The target was an HTH cro/C1-type domain-containing protein.

Target sequence: MTDLGLYLAKKSINKAEVSRRTGISKSRLSQLSGNDTTKLRADELYLIALAIDANPCELLREICKDLKLLRV

Starting antibody Fv, numbered sequentially along each chain: VH: QVQLVQSGAEVKKPGSSVKVSCKASGGTFDNIVISWVRQAPGQGLEYLGYIFSAWDFDNYNEKFKGRVTITADKSTSTAYMELSSLRSEDTAVYYCARSNPSGHSSSTGMDVWGQGTMVTVSS VL: DVVMTQSPLSLPVTLGQPASISCRSSQSLLNGYRVNKLNWFQQRPGQSPRRLIYKADNKDSGVPDRFSGSGSGTDFTLKISRVEAEDVGVYYCMQSLTTPLTFGQGTKLEIK

Structure prediction before any mutation:
Amino acid sequence: MTDLGLYLAKKSINKAEVSRRTGISKSRLSQLSGNDTTKLRADELYLIALAIDANPCELLREICKDLKLLRV
Amino acid sequence: QVQLVQSGAEVKKPGSSVKVSCKASGGTFDNIVISWVRQAPGQGLEYLGYIFSAWDFDNYNEKFKGRVTITADKSTSTAYMELSSLRSEDTAVYYCARSNPSGHSSSTGMDVWGQGTMVTVSS
Amino acid sequence: DVVMTQSPLSLPVTLGQPASISCRSSQSLLNGYRVNKLNWFQQRPGQSPRRLIYKADNKDSGVPDRFSGSGSGTDFTLKISRVEAEDVGVYYCMQSLTTPLTFGQGTKLEIK
Repeated sequence: MTDLGLYLAKKSINKAEVSRRTGISKSRLSQLSGNDTTKLRADELYLIALAIDANPCELLREICKDLKLLRV
Repeated sequence: QVQLVQSGAEVKKPGSSVKVSCKASGGTFDNIVISWVRQAPGQGLEYLGYIFSAWDFDNYNEKFKGRVTITADKSTSTAYMELSSLRSEDTAVYYCARSNPSGHSSSTGMDVWGQGTMVTVSS
Repeated sequence: DVVMTQSPLSLPVTLGQPASISCRSSQSLLNGYRVNKLNWFQQRPGQSPRRLIYKADNKDSGVPDRFSGSGSGTDFTLKISRVEAEDVGVYYCMQSLTTPLTFGQGTKLEIK
């Protein structure tokens, strides 16, 4: 399960409703939630955040929390 | 704190089926991933599959896809694993495991485990 | 499937001495967020597995400080700085990057 999947799970979000409001298929939402190799697009992030009444910046920070800049 | 309690040991004949239950207590069930793992006597751990109950999403190890069915009942906070067409090599302890929803784990990390269910397949 | 290879498979250790267990994956375990999807489990005799380490180097709550994880990509190590009697058991690495989730063969830690 991805960080996006965990975030959605903690908020008790309805997949069918997110699919309806965003136009993202249920299958795509399942891949985004369950498969760490599935890449999340910026437009998908934004639409999902809006559909769940979340701040897109807060969602971005949560799913990218482990990213670090390279040490130079 | 979430606990996982599994159904009791079973003795089965070859060709039959077994259904093991895993009941979650001490937390919500709606938004968790339940994984199933088995361990043959004296052997290592083997993944069977998982279910993401909140999203009706499941994944099975292809080795077992034709024989394993993983389901969940949200009303009873119980997950089930059914293995059909049993063979002697299916003799193992079967575990359920889940991610702790209050933790920072972002994976199917299996940080809470059931006590295990011994399934013996003998002629 | 991602193959996980542990070394050694049997690890006799003198009480109070360090122990080191290696785990190698057949492909990189880094996800798109540069997280190593590698976990370590301990199984004491007669017990269910217990997760020790997630994301290669993060200890779970209640795991003693003598345990540490390291490594990246394909090569990972679990270290015990001073082995205690309660550390006897089998240790497994597991990748959680892709399905099916796969475990190493296990390393049996015993006191000499």

All structures and binding outcomes described here were computed predictions, not measurements.

## Trial 1

The first mutations were heavy-chain F57→D + S102→Y. F57 rested against target S30, while S102 had no stable contact.

The variant ranked higher and became the current lead. D57 formed a salt bridge with target K15 and a hydrogen bond with S30, suggesting that a carboxylate suited this polar spot better than a phenyl ring. Y102 packed against target K10, and heavy-chain W55 gained a hydrogen bond to the target I13 backbone. Either mutation could have supplied the benefit.

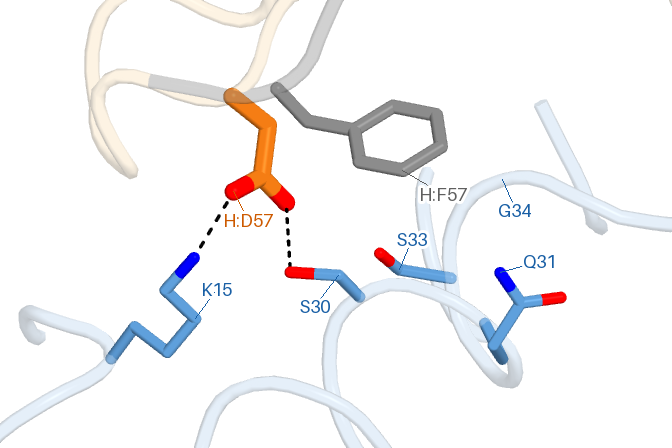
Heavy-chain F57→D, with the old side chain gray, the new one orange, and target residues including K15 and S30 blue. The close-ups each come from a single predicted structure, whose polar contacts are dashed; only those that persist from model to model count as bonds in the text.

## Trial 2

Next came heavy-chain W55→Y + S105→T + light-chain Y33→N. Besides its bond to target I13, W55 packed against L8, K15 and L29. S105 had no regular partner, and Y33 covered target I63, C64 and L67.

This combination ranked far lower, and its placement on the target was uncertain. Shrinking both aromatic side chains may have sacrificed too much hydrophobic packing, but their effects could not be separated.

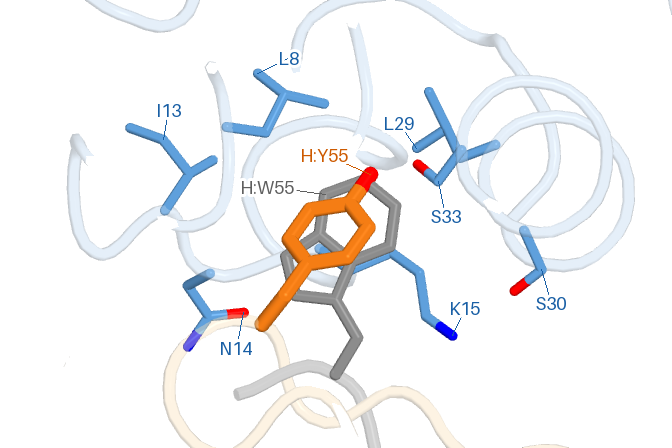
Heavy-chain W55→Y beside target L8, I13, K15 and L29.

## Trial 3

Heavy-chain V33→Y + Y102→S + light-chain Y33→W changed residues that touched target M1, K10 and the I63/C64/L67 patch, respectively.

The result ranked lower than the current lead, with no reliable model of the complex. The larger rings might have crowded their sites, and serine probably gave up the packing against target K10.

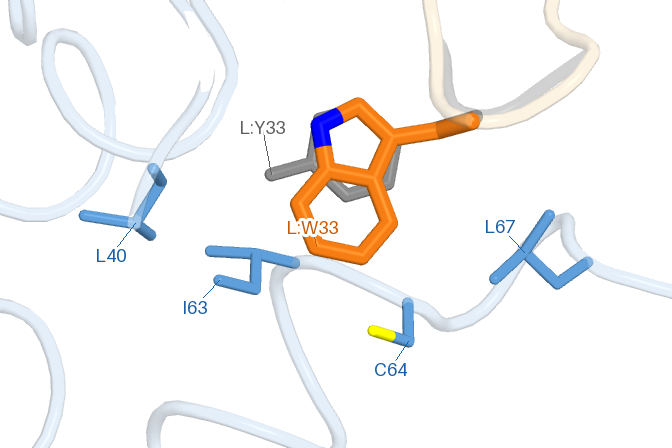
Light-chain Y33→W near target L40, I63, C64 and L67.

## Trial 4

This trial combined heavy-chain A54→N + W55→Y + light-chain L101→Y. Of the old residues, only W55 consistently engaged the target, at L8, I13, K15 and L29.

Ranking far higher, the variant took over as the current lead. Y55 packed against target L8, N14 and K15, and its backbone hydrogen-bonded to that of K15. N54 only brushed the surface. Light-chain Y101 packed against target M1 and hydrogen-bonded to the backbones of M1 and G34.

Elsewhere, heavy-chain N31, Y50 and F52 gained packing against target K10, M1 and G5, respectively, although heavy-chain P101 lost a backbone hydrogen bond to K10. Tyrosine's reach and hydroxyl plausibly made light-chain 101 a new anchor, but no mutation was tested alone. W55→Y had also appeared in trial 2, showing how little one combination reveals about an individual mutation.

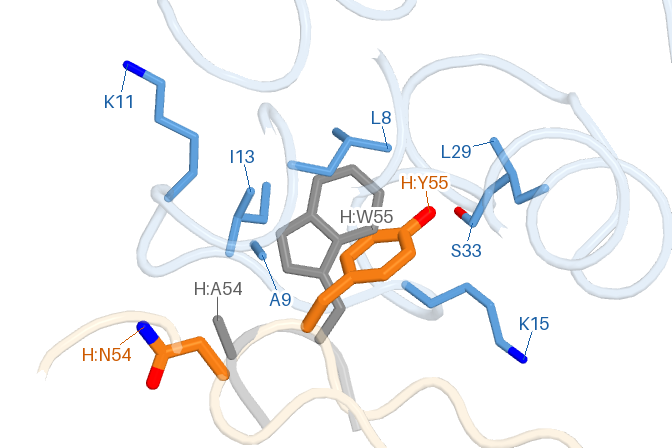
Heavy-chain W55→Y + A54→N near target L8, I13 and K15, with the old binder superimposed on the new pose.

## Trial 5

The mutations were heavy-chain Y55→F + P101→V + light-chain Y33→N. Y55 lay against target L8, N14 and K15, P101 against K10, and Y33 against I63, C64 and L67.

The design ranked far lower and lacked a dependable binding geometry. It shared Y33→N with trial 2, casting suspicion on the loss of that ring, though removing a hydroxyl or proline's rigidity could also have mattered.

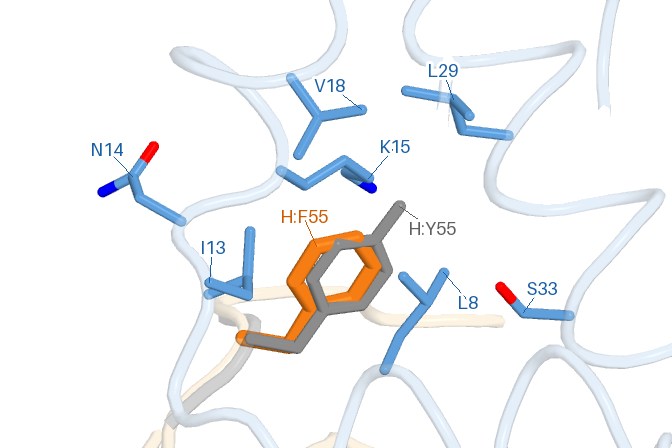
Heavy-chain Y55→F among target L8, N14 and K15.

## Trial 6

In heavy-chain D58→E + T108→H + light-chain L97→I, neither heavy-chain position had a lasting contact. L97 touched target D36 and T37 and shared a backbone hydrogen bond with D36.

This set ranked higher and was carried forward as the current lead. I97 kept the target D36 interactions but lost T37, while E58 and H108 remained unengaged. Light-chain Y101 also stopped packing against target M1, and light-chain K55 moved near the like-charged target K65. The contacts did not explain the improvement.

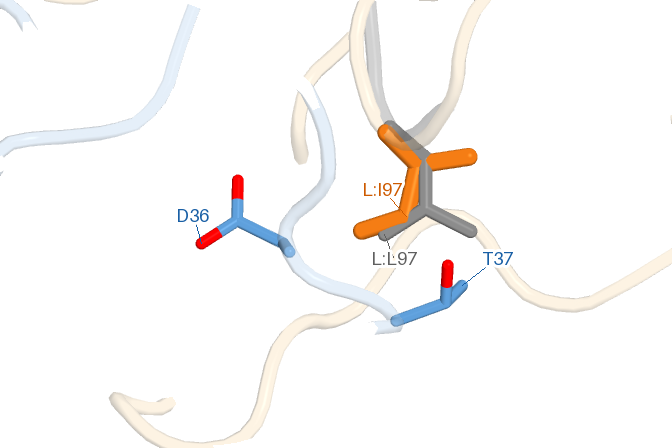
Light-chain L97→I beside target D36 and T37.

## Trial 7

Heavy-chain D30→S + light-chain Y33→N + T98→Q followed. D30 had no stable partner, Y33 covered the target's I63/C64/L67 patch, and T98 hydrogen-bonded to target N35 and T37.

It ranked lower. N33 hydrogen-bonded to target D3 and the I63 backbone but packed only against L67. Q98 touched target N35 and T37, keeping the hydrogen bond only to T37. New polar contacts apparently did not make up for the lost aromatic packing and N35 bond.

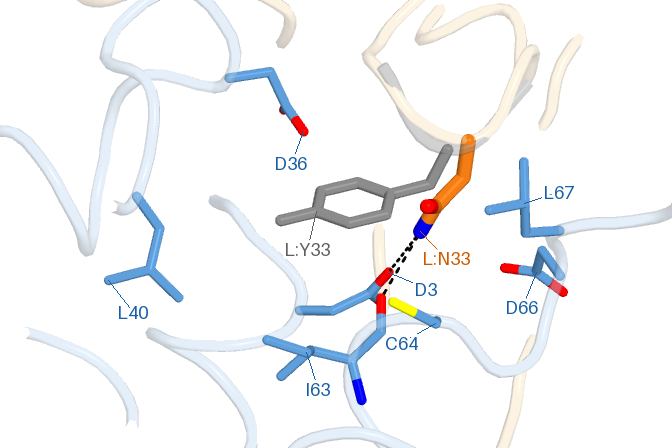
Light-chain Y33→N with target D3, I63, C64 and L67.

## Trial 8

Here the mutations were heavy-chain Y55→I + light-chain G32→H + T98→Q. Y55 occupied the target's L8/N14/K15 site, G32 grazed target L67, and T98 bonded to target N35 and T37.

The variant ranked far lower and could not be placed with confidence. Branched isoleucine may have been a poor substitute for a flat ring, although the light-chain mutations could have contributed.

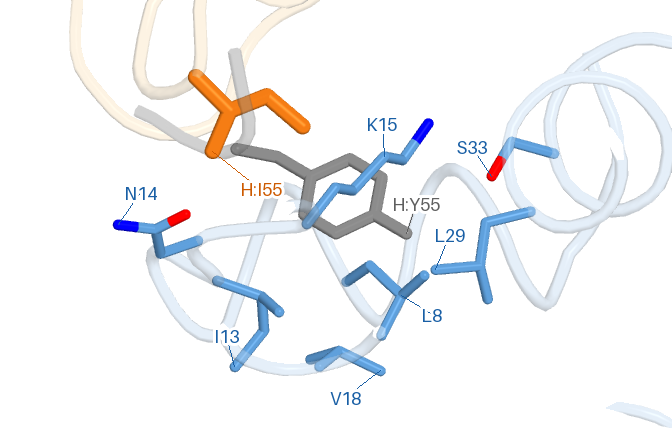
Heavy-chain Y55→I near target L8, N14, K15 and L29.

## Trial 9

Heavy-chain F52→Y + N54→F + P101→N came next. F52 contacted target M1, G5, A9 and S33; N54 skimmed target S12 through N14; and P101 packed against target L6, A9 and K10.

Together they ranked far lower. Y52 lost target M1, F54 remained marginal, and N101 only grazed target K10, which also lost its packing with heavy-chain Y102. Reduced coverage of the target's N-terminal region was a likely cause.

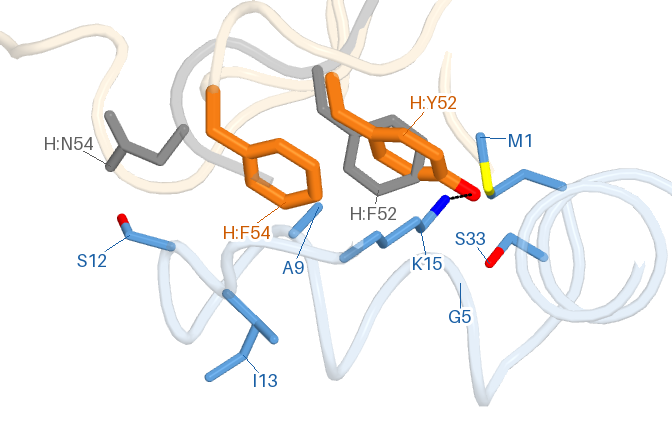
Heavy-chain F52→Y + N54→F with target M1, G5, A9 and I13.

## Trial 10

Heavy-chain T28→S + S53→P altered residues with no consistent target contact.

The pair ranked lower than the current lead. Neither new residue engaged the target, but heavy-chain P101 lost its contact with target A9. Proline restricts the backbone and may have disturbed the loop carrying heavy-chain F52 and Y55, though the contacts did not establish this.

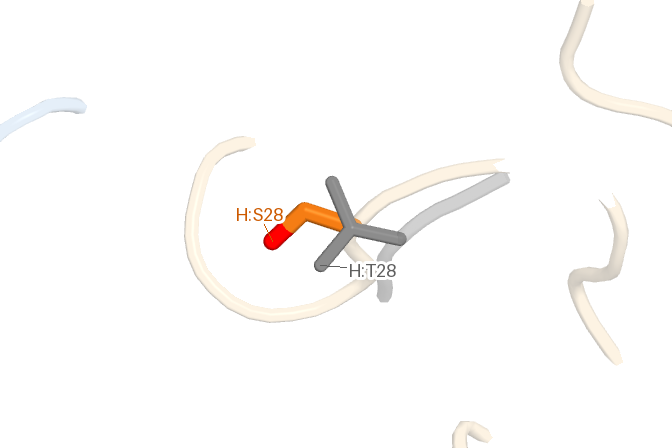
Heavy-chain T28→S, with no target residue near enough to draw.

## Trial 11

This trial introduced heavy-chain Y50→F + Y55→W + Y102→V. The tyrosines had touched target M1, the L8/N14/K15 site and K10, respectively.

Their replacement ranked far lower. W55 made broader contact, adding target V18, L29 and a hydrogen bond to S33, and heavy-chain H108 reached target D3 and L6. However, F50 and V102 disengaged, and light-chain K37 lost its bond to the target M1 backbone. Losses around M1 and K10 may have outweighed the new contacts.

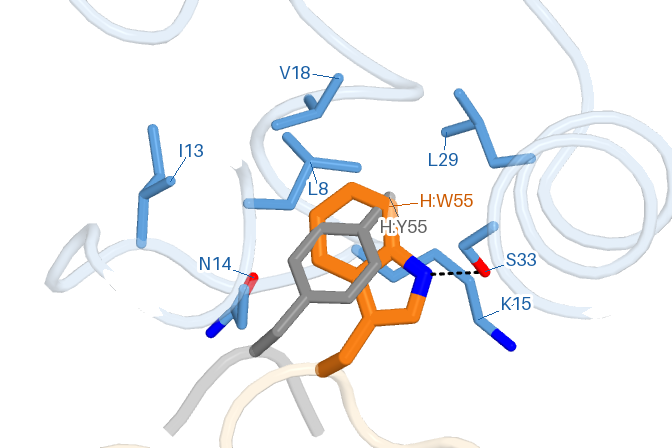
Heavy-chain Y55→W among target L8, K15, V18, L29 and S33.

## Trial 12

Heavy-chain Y55→I + S106→G + light-chain Y33→N replaced the rings at the target's L8/N14/K15 and I63/C64/L67 sites, along with a serine that brushed target L6.

The design ranked far lower, and no trustworthy complex emerged. Removing aromatic packing from both chains was a plausible cause, and glycine may also have loosened its loop.

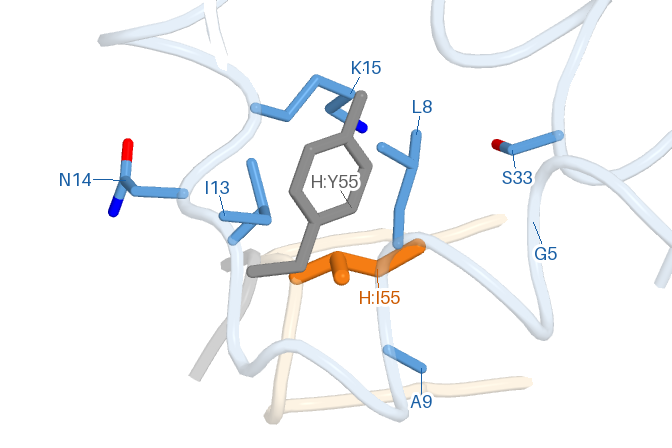
Heavy-chain Y55→I beside target L8, A9, N14 and K15.

## Trial 13

The next set was heavy-chain Y55→K + D56→S + light-chain I97→R. Y55 packed against target L8, N14 and K15, D56 lightly touched the latter two, and I97 engaged target D36.

It ranked far lower, leaving the binding arrangement unresolved. Adding a positive charge while removing a negative one beside target K15 could have created repulsion.

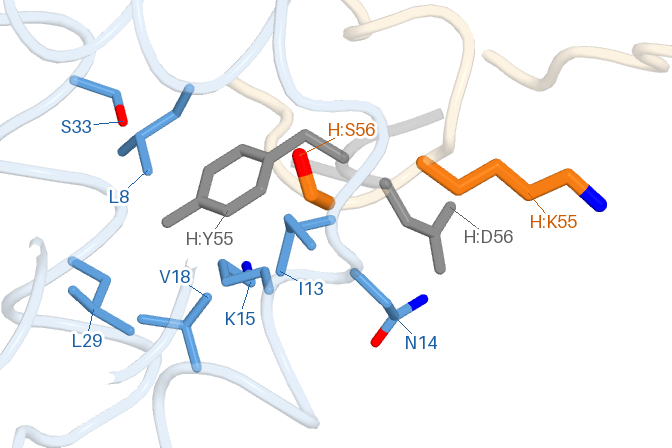
Heavy-chain Y55→K + D56→S near target N14 and K15, with the variant superimposed on the earlier design's pose.

## Trial 14

Heavy-chain Y55→G + S107→L + light-chain T99→N followed. Y55 sat against target L8, N14 and K15, while S107 grazed target M1, D3 and L6. T99 packed against target G34 and hydrogen-bonded to N35.

This variant ranked far lower. L107 packed against target L6 and N99 bonded to target G34 and N35, but G55 made no lasting contact. Nearby, heavy-chain F52 lost target G5 and S33 while gaining K10, suggesting that the Y55 ring had also helped position its neighbours.

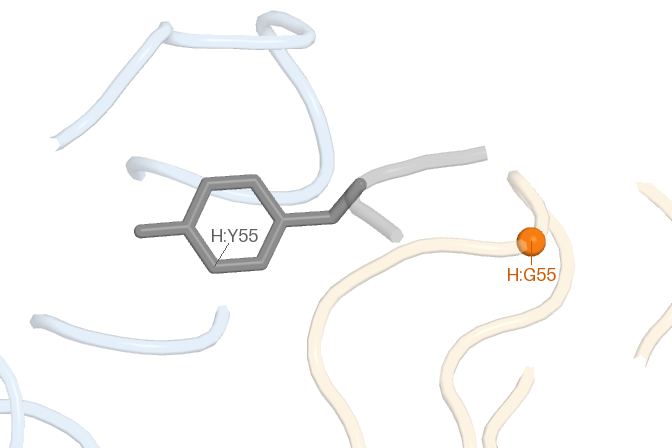
Heavy-chain Y55→G, with the old binder superimposed on the new pose and no target residue close enough to draw.

## Trial 15

In heavy-chain Y55→E + light-chain S96→H + I97→L, the old residues respectively covered target L8/N14/K15, skimmed M1/G34/D36 and engaged D36.

The combination ranked far lower. E55 formed a salt bridge with target K15 but lost L8. H96 made a backbone hydrogen bond with target M1, and L97 regained target T37. Charge pairing seemingly could not replace hydrophobic packing at heavy-chain 55, perhaps because burying a carboxylate costs it favorable contacts with water. The light-chain mutations may have shared responsibility.

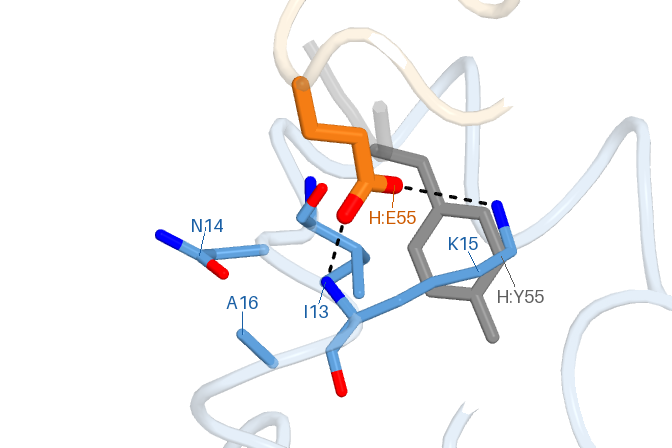
Heavy-chain Y55→E near target N14 and K15, with the old binder superimposed on the new pose.

## Trial 16

The mutations were heavy-chain N54→Y + P101→E + Y102→S. N54 brushed target S12 through N14, P101 touched target L6, A9 and K10, and Y102 lay against K10.

Against the current lead, this ranked far lower. Y54 made only glancing contacts, E101 scarcely reached target K10, and S102 lost contact. As in trial 9, lost packing was the likely problem: this lysine's long hydrocarbon stem may have mattered more than its charge.

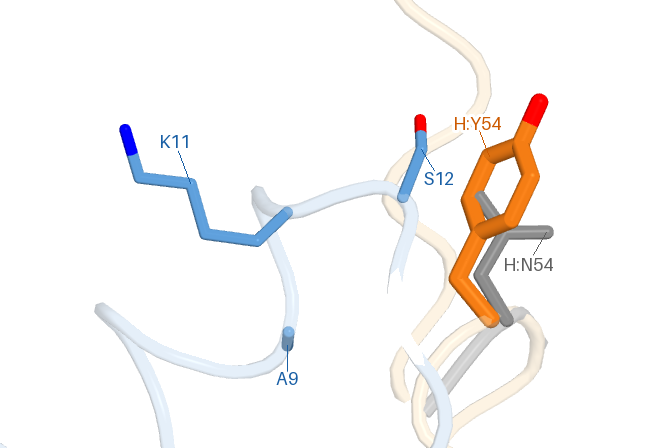
Heavy-chain N54→Y beside target A9, K11 and S12.

## Trial 17

Heavy-chain D57→Y + light-chain K37→V + T99→L changed polar interface residues. D57 paired with target K15 and S30, K37 with target D36 and the M1 backbone, and T99 with target G34 and N35.

The result ranked far lower and had no convincing placement. The replacements could not form the salt bridges to target K15 and D36, which probably contributed.

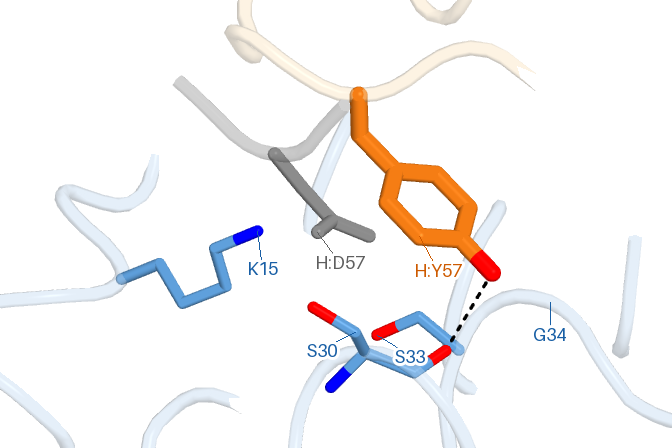
Heavy-chain D57→Y near target K15, S30, S33 and G34.

## Trial 18

This trial made light-chain G32→M + T98→Y + T99→Q. G32 grazed target L67, T98 bonded to target N35 and T37, and T99 contacted target G34 and N35.

It ranked far lower. M32 packed against target T37, T38 and K39, but Y98 only packed against T37, and Q99 disengaged. The small threonines probably matched this target loop's hydrogen-bonding geometry better than the longer side chains did.

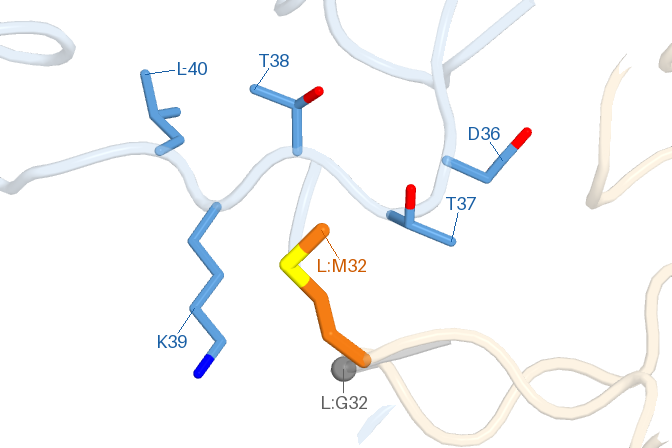
Light-chain G32→M beside target T37, T38 and K39.

## What the predictions favored

The best design came from trial 6 and ranked far higher than the start, with a confidently predicted interface. It carried heavy-chain A54→N + W55→Y + F57→D + D58→E + S102→Y + T108→H and light-chain L97→I + L101→Y.

Final sequence: VH: QVQLVQSGAEVKKPGSSVKVSCKASGGTFDNIVISWVRQAPGQGLEYLGYIFSNYDDENYNEKFKGRVTITADKSTSTAYMELSSLRSEDTAVYYCARSNPYGHSSSHGMDVWGQGTMVTVSS VL: DVVMTQSPLSLPVTLGQPASISCRSSQSLLNGYRVNKLNWFQQRPGQSPRRLIYKADNKDSGVPDRFSGSGSGTDFTLKISRVEAEDVGVYYCMQSITTPYTFGQGTKLEIK

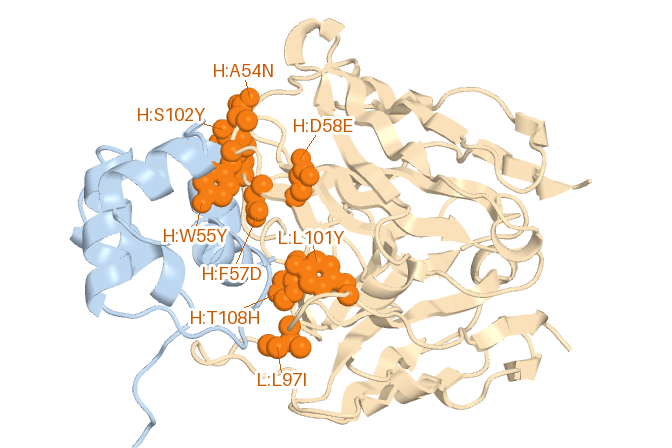
The final complex, with the target pale blue, the binder pale orange, and side chains differing from the start as orange spheres.

Because mutations came in groups, individual preferences remained inferences. On the heavy chain, the predictions favored tyrosine at 55 against target L8, N14 and K15, with aspartate at 57 pairing with K15 and S30. They also favored keeping Y50 and F52 around target M1, and P101 and Y102 against target K10.

On the light chain, they favored Y33 over the target's hydrophobic I63/C64/L67 patch, positively charged K37 beside target D36, and small hydroxyl-bearing residues at 98 and 99 near target N35. Tyrosine at 101 supplied hydrogen bonds to the target backbone at M1 and G34.

The predictions disfavored combinations that stripped away these rings, removed the salt bridges or enlarged the threonines. Extra contacts elsewhere did not rescue designs that gave up this core of packing and polar pairing.